Designing a nanobody against the archaeal DNA/RNA-binding protein Alba

Target, Alba: MSAEKAPAESMVFIGKKPVMNYVVACLTSFNSGAKKVVIKARGRAISRAVDTAELLRRSFARDIEIEKIEIGTEEITRSEEQQKSNVSTIEITLVKK

Starting binder, numbered sequentially rather than by an antibody scheme: EVQLVESGGGLVQAGGSLRLSCAASGFTLSNYMSYWYRQAPGKEREWVAAILSGGRAYYADSVKGRFTISRDNSKNTVYLQMNSLKPEDTAVYYCNVDDESSPYDGESYWGQGTQVTVSS

This is the structural model for those sequences.
């Protein structure tokens, strides 16, 4: 009985770790009862986010589908340069059938 | 204060076995996901196996049926039992550990690696 412990949606933010660490994080969320996992990334991490979703779906979880992919732009402020800049973003929503 | 120390590598003939150890200090392994990666000269680092905090394990296709990852919480140590070794398994093997719930939270922890050499 885990009504509260398994929120309908979990998030995995992609950073600089190897792709398989993120695949395992997604698996952990689904194994804990999540219905959706949202992979989020920005900038250079976007390719790794796509790699994560595809490797998970193709090799580790046959009942996971990509529900939607959303792209966007986020404004960030770099403290070293004291300037604002734009960075591309992606959100990949995975669902368990 | 956090350290991961791999051991158990060495030279072995094809068909042989080795058991690698990754001893952790400064934190409790049972709360973390643990991984083995390997890197052969001139190649990119390759994932080998993972064990989740709950004990469920996953393997790369190239090692399924030959390698077993396990954890002994009383010794705060993760193991990789490698059987039926092939020359293609020659690499430096690295232990990697990160927080199950926070893949974005800074760096994961890595050991310095242990050399495995499989001769034919």
């Amino acid at each position: 009985m885990s009504a509260e412990k398994a929120p309908a949606e979990s998030m995995v933010f992609i950073g600089k770790k190897p792709v398989m660490n993120y695949v395992v994080a997604c698996l952990t969320s689904f194994n804990s009862g999540a219905k959706k996992v949202v992979i989020k990334a920005r900038g250079r991490a976007i390719s790794r986010a796509v790699d994560t979703a595809e490797l998970l779906r193709r090799s580790f979880a046959r009942d996971i589908e990509i529900e939607k992919i959303e792209i966007g732009t986020e404004e960030i402020t770099r403290s070293e340069e004291q300037q604002k800049s734009n960075v591309s973003t992606i959100e990949i929503t995975l669902v368990k059938k | 204060e956090v350290q991961l120390v791999e051991s158990g590598g060495g030279l072995v003939q094809a068909g042989g076995s080795l058991r690698l150890s990754c001893a952790a200090s400064g934190f409790t392994l049972s709360n973390y996901m643990s991984y083995w990666y390997r890197q052969a000269p001139g190649k990119e680092r390759e994932w080998v196996a993972a064990i989740l905090s709950g004990g469920r394990a996953y393997y790369a296709d190239s090692v399924k049926g030959r390698f077993t990852i396990s954890r002994d919480n009383s010794k705060n140590t993760v193991y990789l039992q490698m059987n039926s070794l092939k020359p293609e398994d020659t690499a430096v093997y690295y232990c990697n550990v990160d927080d199950e719930s926070s893949p974005y939270d800074g760096e994961s922890y890595w050991g310095q690696g242990t050399q495995v050499t499989v001769s034919s």

Every structure here is a computer prediction, and every outcome is calculated from the modelled interface rather than measured.

Problem 1. In the binder's CDR1, Tyr35 packs against target Asn21 and Val24. Would you expect Tyr35Phe to help this binder engage the target? Solution: Yes, it is predicted to help, and this mutant becomes the running best. Phe35 keeps the same partners, and binder Met33 now also reaches target Ala25. The tyrosine hydroxyl has no hydrogen bond to the target in the starting model, so removing it may spare the cost of burying a polar group while preserving the ring.

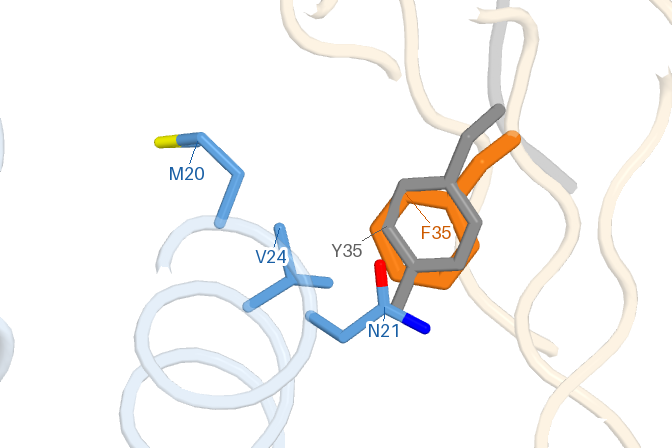
Tyr35Phe beside target Met20, Asn21 and Val24, with the old side chain in gray, the new one in orange and the target's residues in blue. Here and below, any dashes link polar atoms that lie close in one sampled model; only those that persist from model to model count as bonds in the text.

Problem 2. Binder Phe35 rests on target Asn21 and Val24, while Ser53 in CDR2 and Ser101 in CDR3 make no lasting contact. What is the net effect on binding when the running best is altered to give Phe35Tyr+Ser53Pro+Ser101His? Solution: A predicted net loss, so the swaps are dropped. Tyr35 keeps the packing and adds a hydrogen bond to the backbone of target Asn21, while Pro53 and His101 stay off the target. The contacts do not explain the loss.

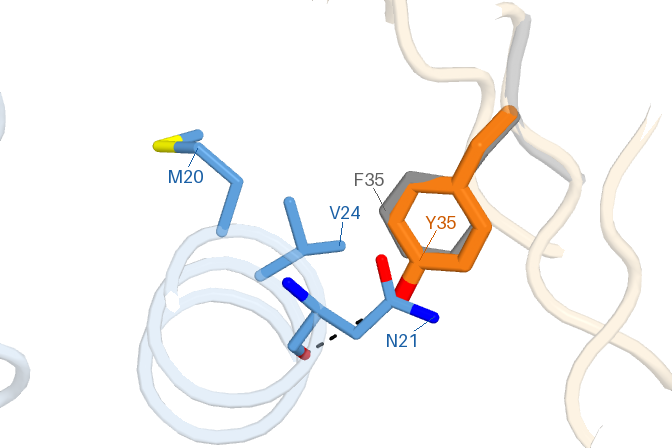
Phe35Tyr beside target Met20, Asn21 and Val24.

Problem 3. Besides the packing of Phe35, the binder hydrogen-bonds to target Asn31 through Arg56 in CDR2, and to target Lys17 through the backbone of Gly106 in CDR3. Hypothetically, would Phe35His+Arg56Gln+Gly106Tyr make binding worse or better? Solution: Worse, by prediction, and the running best stays. His35 retains the packing and hydrogen-bonds to Asn21, but Gln56 only grazes Asn31. Tyr106 trades the backbone bond for packing on target Gly15 and Lys16, and binder Asp105 stops packing on Gly15. The bulky ring may disturb CDR3, though no swap is tested alone.

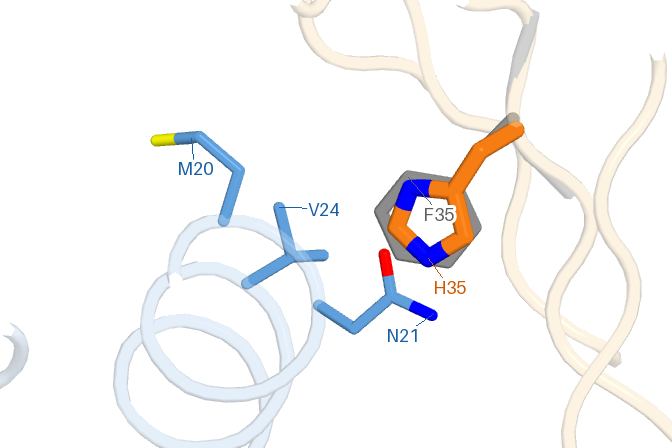
Phe35His with target Met20, Asn21 and Val24.

Problem 4. Binder Ala50, in CDR2, only brushes target Val24. Would you expect Ala50Phe to help the binder engage? Solution: No, it is expected to hinder engagement and is not kept. The new ring packs on target Met20, Val24 and Phe60, and binder Phe35 also reaches Met20. However, binder Leu52 loses target Val24 and Thr28, and binder Met33 loses target Ala25. The ring probably acts as a wedge, gaining contact at its neighbours' expense.

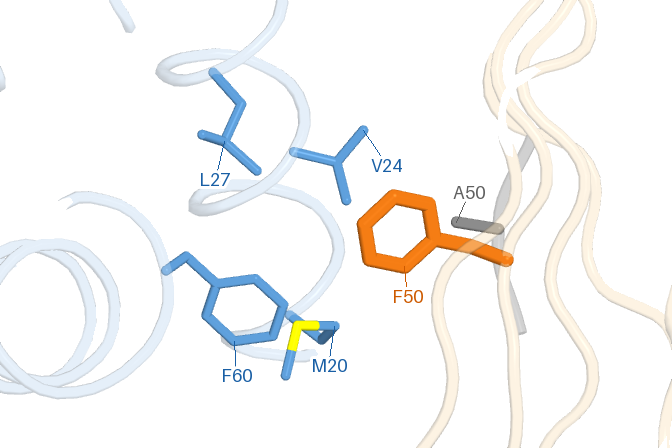
Ala50Phe among target Met20, Val24, Leu27 and Phe60.

Problem 5. Start again from binder Ala50 and its light touch on target Val24. What is the net effect on binding of Ala50Ile? Solution: The model gives a net loss, so alanine stays. Ile50 packs on target Met20 and Val24, and binder Phe35 gains Met20, but binder Leu52 and Met33 lose the same contacts as with phenylalanine. Since a branched chain and a ring cause the same displacement, size is the likely problem.

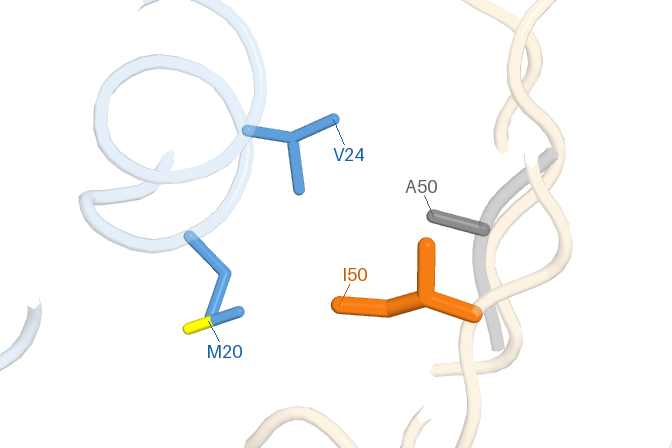
Ala50Ile next to target Met20 and Val24.

Problem 6. Binder Leu52, in CDR2, lies against Val24 and Thr28 on a target helix. Would Leu52Phe make the binder worse or better at binding? Solution: Far worse, according to the prediction, and leucine is retained. Phe52 keeps Thr28 but loses Val24, and binder Arg56 no longer hydrogen-bonds to target Asn31. A flat, rigid ring seems unable to fit across these residues, one helical turn apart, as leucine does.

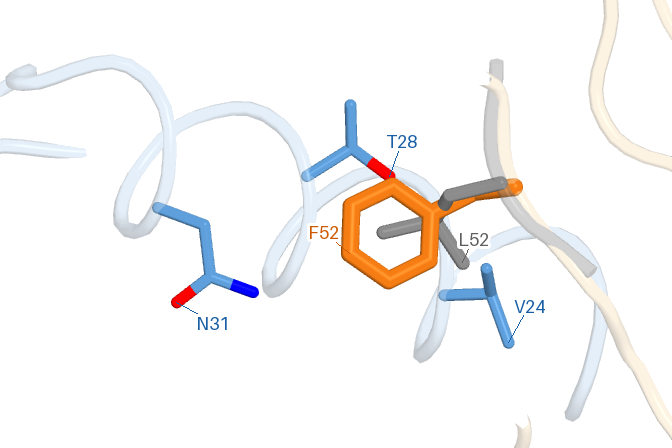
Leu52Phe with target Val24, Thr28 and Asn31.

Problem 7. Binder Asp98, in CDR3, packs against target Lys17, forms a salt bridge with it and hydrogen-bonds to target Asn21. Should Asp98Gly help engagement? Solution: No, it should hinder predicted engagement, and it is set aside. Gly98 makes only glancing contact with Lys17. The loss probably reflects the missing carboxylate, which both complements the lysine's positive charge and accepts a hydrogen bond from the asparagine.

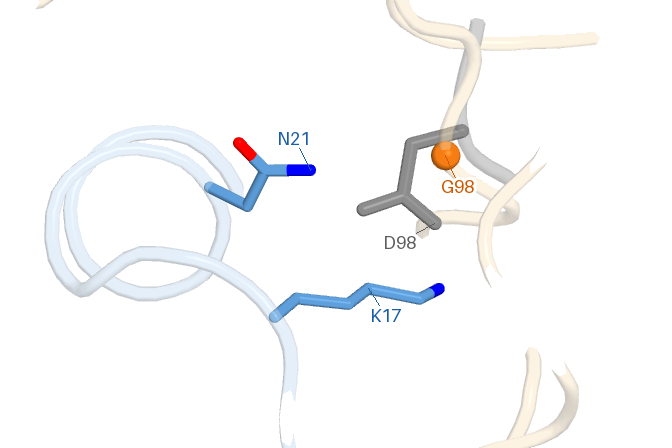
Asp98Gly near target Lys17 and Asn21.

Problem 8. Binder Tyr58, in CDR2, packs on target Leu27 and hydrogen-bonds to target Asn31. What is the net effect on binding of Tyr58Ala? Solution: A computed net loss, leaving the running best unchanged. Ala58 has no persistent contact with the target. Tyrosine appears to suit this spot because it offers both a nonpolar face for the leucine and a polar tip for the asparagine.

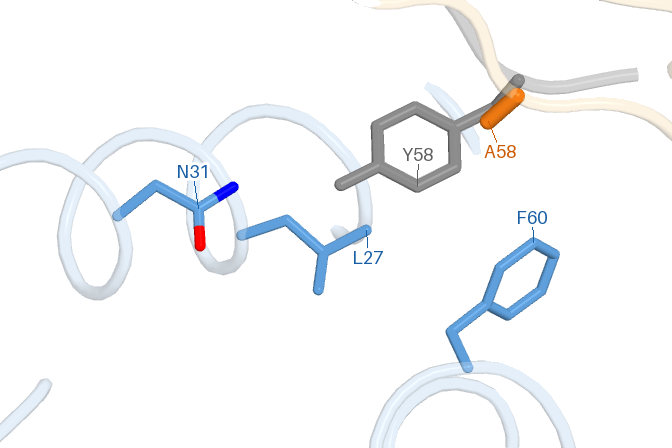
Tyr58Ala near target Leu27, Asn31 and Phe60.

Problem 9. Binder Phe35 packs on target Asn21 and Val24. In CDR3, Asp105 packs on target Gly15 and hydrogen-bonds to target Tyr22 and the backbone of Gly15 and Lys16, while Glu107 skims target Lys17. Would Phe35Leu+Asp105Ser+Glu107Arg make binding worse or better? Solution: Neither, as predicted binding is about the same, and the running best stays. Leu35 packs only on Asn21, Ser105 loses hold of the target, and Arg107 still skims Lys17. The bonds made by Asp105 may be worth less than they appear, or another swap may offset their loss.

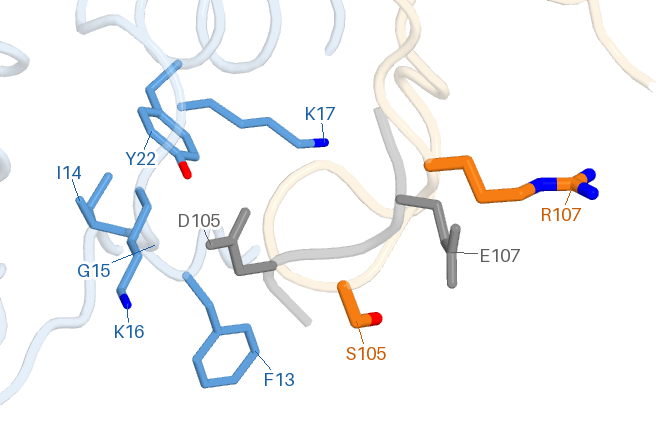
Asp105Ser and Glu107Arg beside target Phe13 through Lys17 and Tyr22.

Problem 10. Binder Phe35 and Asp105 have the contacts just described, and Ser108 in CDR3 packs on target Lys17. Would you expect Phe35Tyr+Asp105Glu+Ser108Ala to help? Solution: No, it is predicted to hinder engagement severely and is discarded. Tyr35 packs as before. Glu105 keeps target Gly15 and Tyr22 but loses the backbone bonds, Ala108 scarcely reaches Lys17, and binder Met33 leaves target Ala25. A looser fit around Lys17 may contribute, but the previous mutant tolerates losing the Asp105 bonds, so they alone are an unlikely explanation.

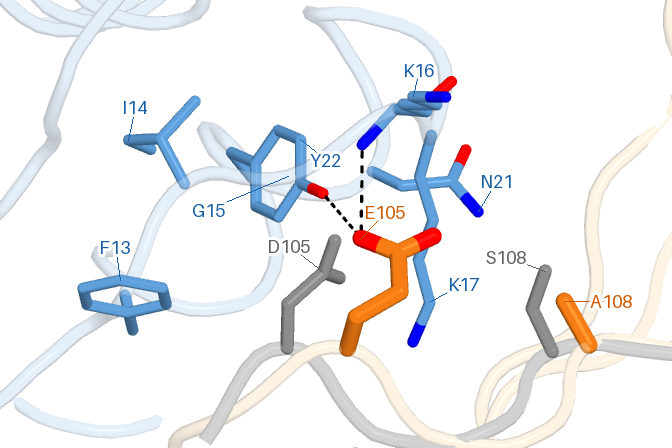
Asp105Glu and Ser108Ala with target Phe13 through Lys17, Asn21 and Tyr22.

Problem 11. Binder Tyr58 contacts target Leu27 and Asn31. In CDR3, Asn96 hydrogen-bonds to target Asn21 and Tyr104 packs on target Phe13. What is the net effect on binding of Tyr58Ser+Asn96Tyr+Tyr104His? Solution: A large predicted loss, and none of the swaps is kept. The mutant cannot be placed reliably on the target, so its contacts are unknown. Altering several separate footholds at once may be too much, but the blame cannot be divided.

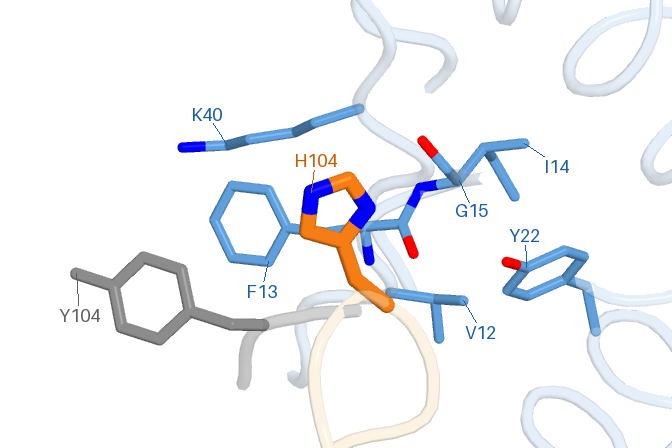
Tyr104His, laid onto the earlier design's pose, with target Val12 through Gly15, Tyr22 and Lys40.

Problem 12. In the binder's CDR1, Met33 packs on target Val24 and Ala25, and Phe35 on target Asn21 and Val24. Ser102 in CDR3 has no regular partner. Would Met33Tyr+Phe35Tyr+Ser102Arg make binding worse or better? Solution: Worse in the model, so the running best stands. Tyr33 packs on Val24 and on target Thr28, to which it also hydrogen-bonds. Tyr35 keeps its partners, and Arg102 just brushes target Lys17. Meanwhile binder Leu52 loses Thr28 and binder Asp105 stops packing on target Gly15. Tyr33 may be taking over leucine's contact rather than adding to it.

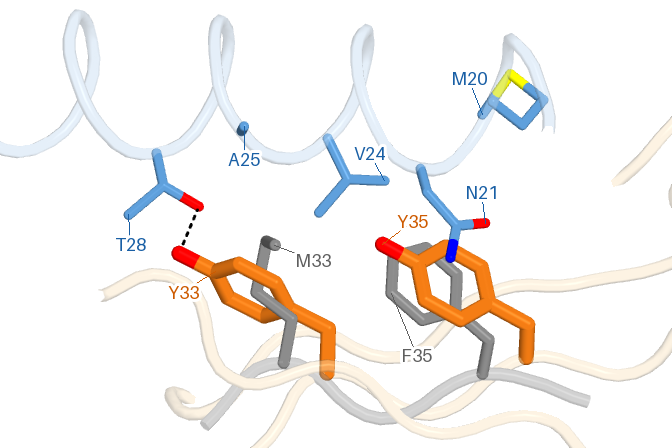
Met33Tyr and Phe35Tyr against target Met20, Asn21, Val24, Ala25 and Thr28.

Problem 13. Binder Tyr58 uses its ring on target Leu27 and its hydroxyl on target Asn31. Would you expect Tyr58Ser alone to help engagement? Solution: No, it is expected to hinder engagement greatly, and tyrosine stays. Ser58 makes no lasting contact, and binder Arg56 also loses its bond to Asn31. Serine has a hydroxyl but, like alanine, presumably lacks the reach and packing surface needed here.

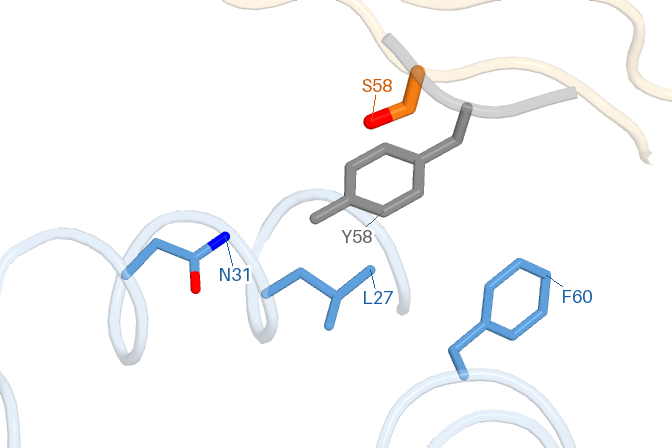
Tyr58Ser near target Leu27, Asn31 and Phe60.

Problem 14. Binder Phe35 packs on target Asn21 and Val24, Leu52 packs on target Val24 and Thr28, and Asp105 bonds to target Gly15, Lys16 and Tyr22. What is the net effect on binding of Phe35Ser+Leu52His+Asp105Met? Solution: A modelled net loss, so the mutant is dropped. Ser35 hardly touches Asn21, His52 keeps only Thr28, and Met105 comes off the target. The binder shifts: its Met33 moves from target Ala25 to Asn21, its Tyr58 reaches Val24, and its Arg56 packs on target Asn31 instead of hydrogen-bonding. Losing nonpolar cover over Val24 plausibly lets it slide.

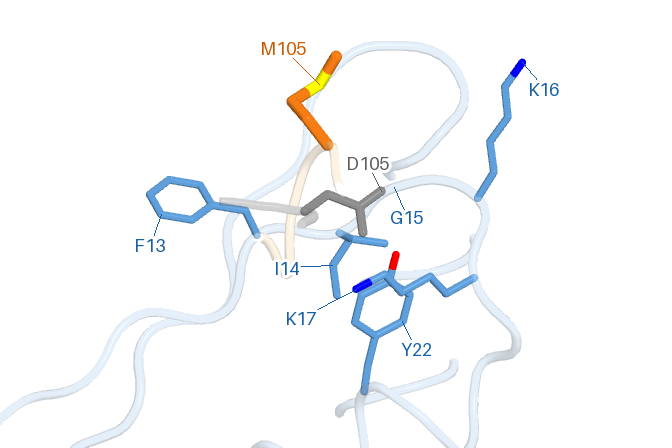
Asp105Met beside target Phe13 through Lys17 and Tyr22.

Problem 15. Binder Arg56 and Tyr58 both hydrogen-bond to target Asn31, Tyr58 packs on target Leu27, and the Gly106 backbone bonds to target Lys17. Would Arg56Leu+Tyr58Ser+Gly106Phe make binding worse or better? Solution: Much worse, by prediction, and the running best remains. Leu56 and Ser58 have no stable contact, Phe106 only grazes Lys17, and binder Ser108 stops packing there. Tyr58Ser alone gives a large predicted loss, so it could account for this result without the other swaps.

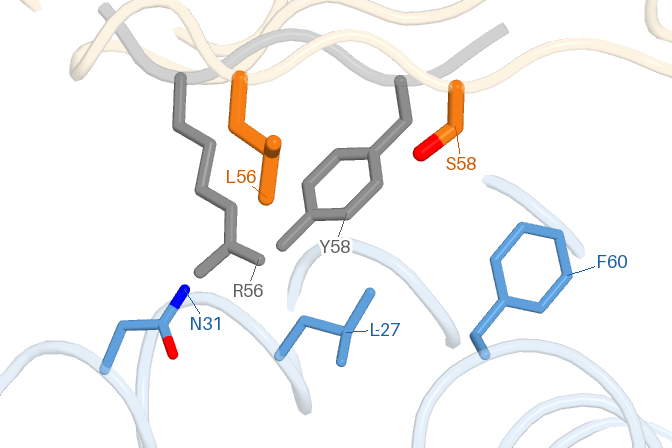
Tyr58Ser and Arg56Leu near target Leu27, Asn31 and Phe60.

Problem 16. Binder Arg56 hydrogen-bonds to target Asn31. Would you expect Arg56Asn to help the binder engage? Solution: No, predicted engagement seems unaffected, and arginine stays. The shorter Asn56 only brushes Asn31. The arginine's bond apparently adds little, perhaps because water competes for it, which suggests that its loss is not the main trouble in earlier mutants.

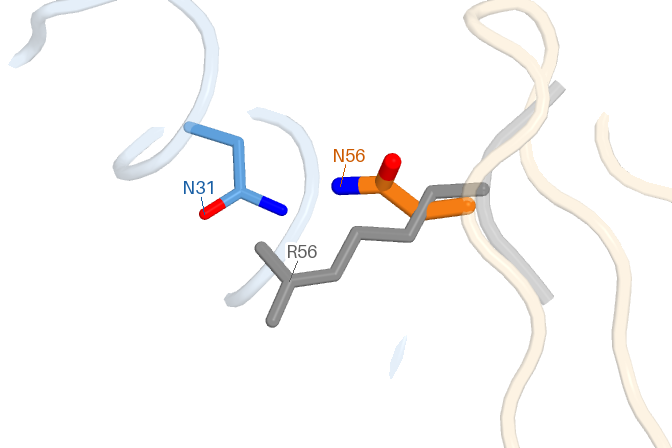
Arg56Asn next to target Asn31.

Problem 17. Binder Phe35 packs on target Asn21 and Val24. In CDR3, Pro103 packs on target Phe13 and the Gly106 backbone bonds to target Lys17. What is the net effect on binding of Phe35Tyr+Pro103Ser+Gly106Ser? Solution: A predicted net gain, making this the new running best. Tyr35 keeps the same packing, while Ser103 and Ser106 only lightly touch Phe13 and Lys17. Elsewhere, binder Ser101 forms a backbone-to-backbone hydrogen bond with Phe13 and packs on target Tyr22, and binder Tyr104 gains target Ala41. Packing of binder Met33 on target Ala25 and of binder Asp105 on target Gly15 is lost. Replacing proline and glycine changes the shapes a backbone prefers and may let CDR3 settle against the target's strands, though neither swap is isolated.

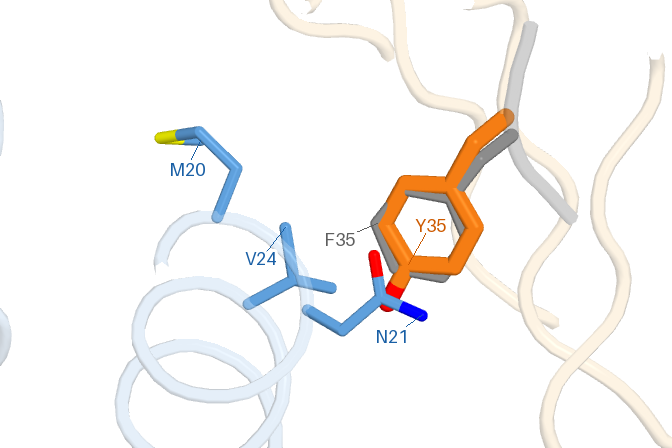
Phe35Tyr with target Met20, Asn21 and Val24.

Problem 18. In the new running best, binder Ala50 brushes target Val24, Asn96 hydrogen-bonds to target Asn21, and Glu100 in CDR3 skims target Lys17. Would Ala50Arg+Asn96Leu+Glu100Pro make binding worse or better? Solution: Far worse, as computed, and the swaps are discarded. No dependable bound arrangement emerges. Arginine may crowd position 50, leucine's side chain cannot hydrogen-bond, and proline may constrain CDR3, but these possibilities cannot be separated.

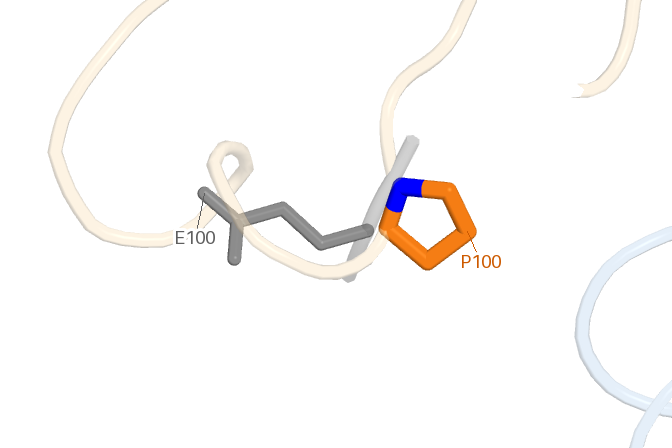
Glu100Pro, laid onto the earlier design's pose, with no target residue close enough to be drawn.

Problem 19. Binder Ala50 brushes target Val24, Tyr104 packs on target Phe13, Lys40, Ala41 and Arg42, and Ser108 rests on target Lys17. Would you expect Ala50Ile+Tyr104Pro+Ser108Arg to help engagement? Solution: No, it should hinder predicted engagement badly, and the running best stays. The model finds no trustworthy placement for this mutant. Ala50Ile is unfavorable alone in the earlier background, and removing the Tyr104 ring and putting a positive charge near Lys17 may add to the damage.

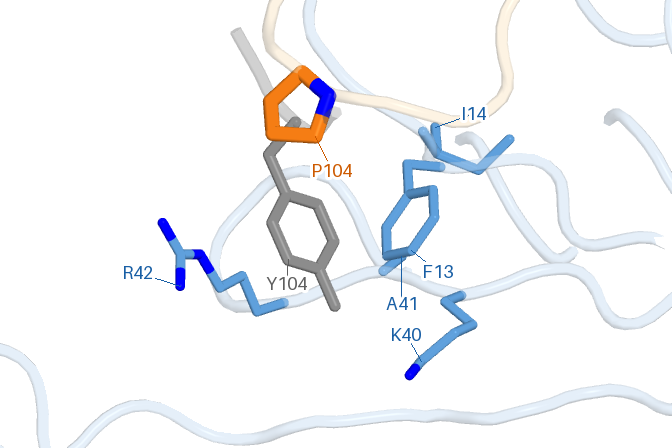
Tyr104Pro, laid onto the earlier design's pose, with target Phe13, Ile14, Lys40, Ala41 and Arg42.

The best design overall is mutant 17: EVQLVESGGGLVQAGGSLRLSCAASGFTLSNYMSYWYRQAPGKEREWVAAILSGGRAYYADSVKGRFTISRDNSKNTVYLQMNSLKPEDTAVYYCNVDDESSSYDSESYWGQGTQVTVSS

Because position 35 returns to tyrosine, it differs from the start only by Pro103Ser+Gly106Ser. Its predicted binding is far better than the starting binder's, and its modelled interface is moderately confident.

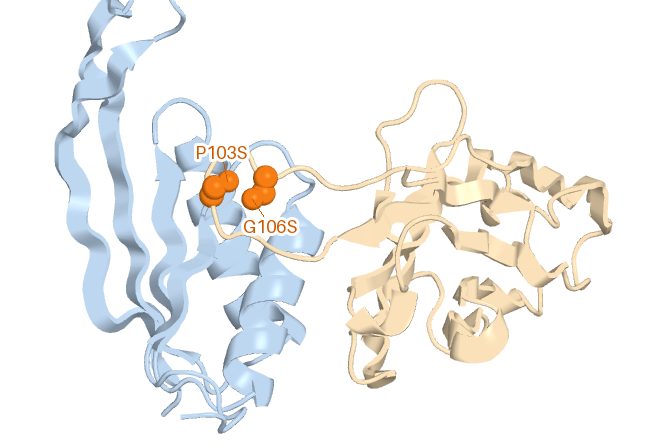
The whole final complex, with the target in pale blue, the binder in pale orange and the side chains that differ from the start as orange spheres.

What does Alba want from a binder? Along the target's helical face, the predictions favor close, uncrowded packing. Binder Met33, Leu52 and an aromatic ring at 35 cover target Val24, with Leu52 also reaching Thr28. Phenylalanine is favored at 35 in the starting context, but tyrosine serves in the best design. Position 50 does best small, and Tyr58 supplies the long aromatic side chain and polar tip that suit target Leu27 and Asn31. The untested framework residues Trp47, on target Met20 and Phe60, and Tyr37 and Trp110, on target Pro18, complete the packing.

Around target Lys17 and Asn21, the predictions favor an acidic residue at binder position 98, accompanied by hydrogen bonds to Asn21 from binder Asn96 and Tyr37. They also favor a CDR3 with serines at 103 and 106, in which Ser101 pairs with the backbone of target Phe13 and Tyr104 lies across target Phe13 and Lys40 to Arg42. The support for Asn96 and Tyr104 is less direct, since they are changed only alongside other swaps.

The predictions argue against bulk at binder position 50, a ring at 52, a short side chain at 58 and removal of the carboxylate at 98. The hydrogen bond from binder Arg56 appears dispensable, and a new contact seems a poor bargain when it displaces a neighbour that already fits.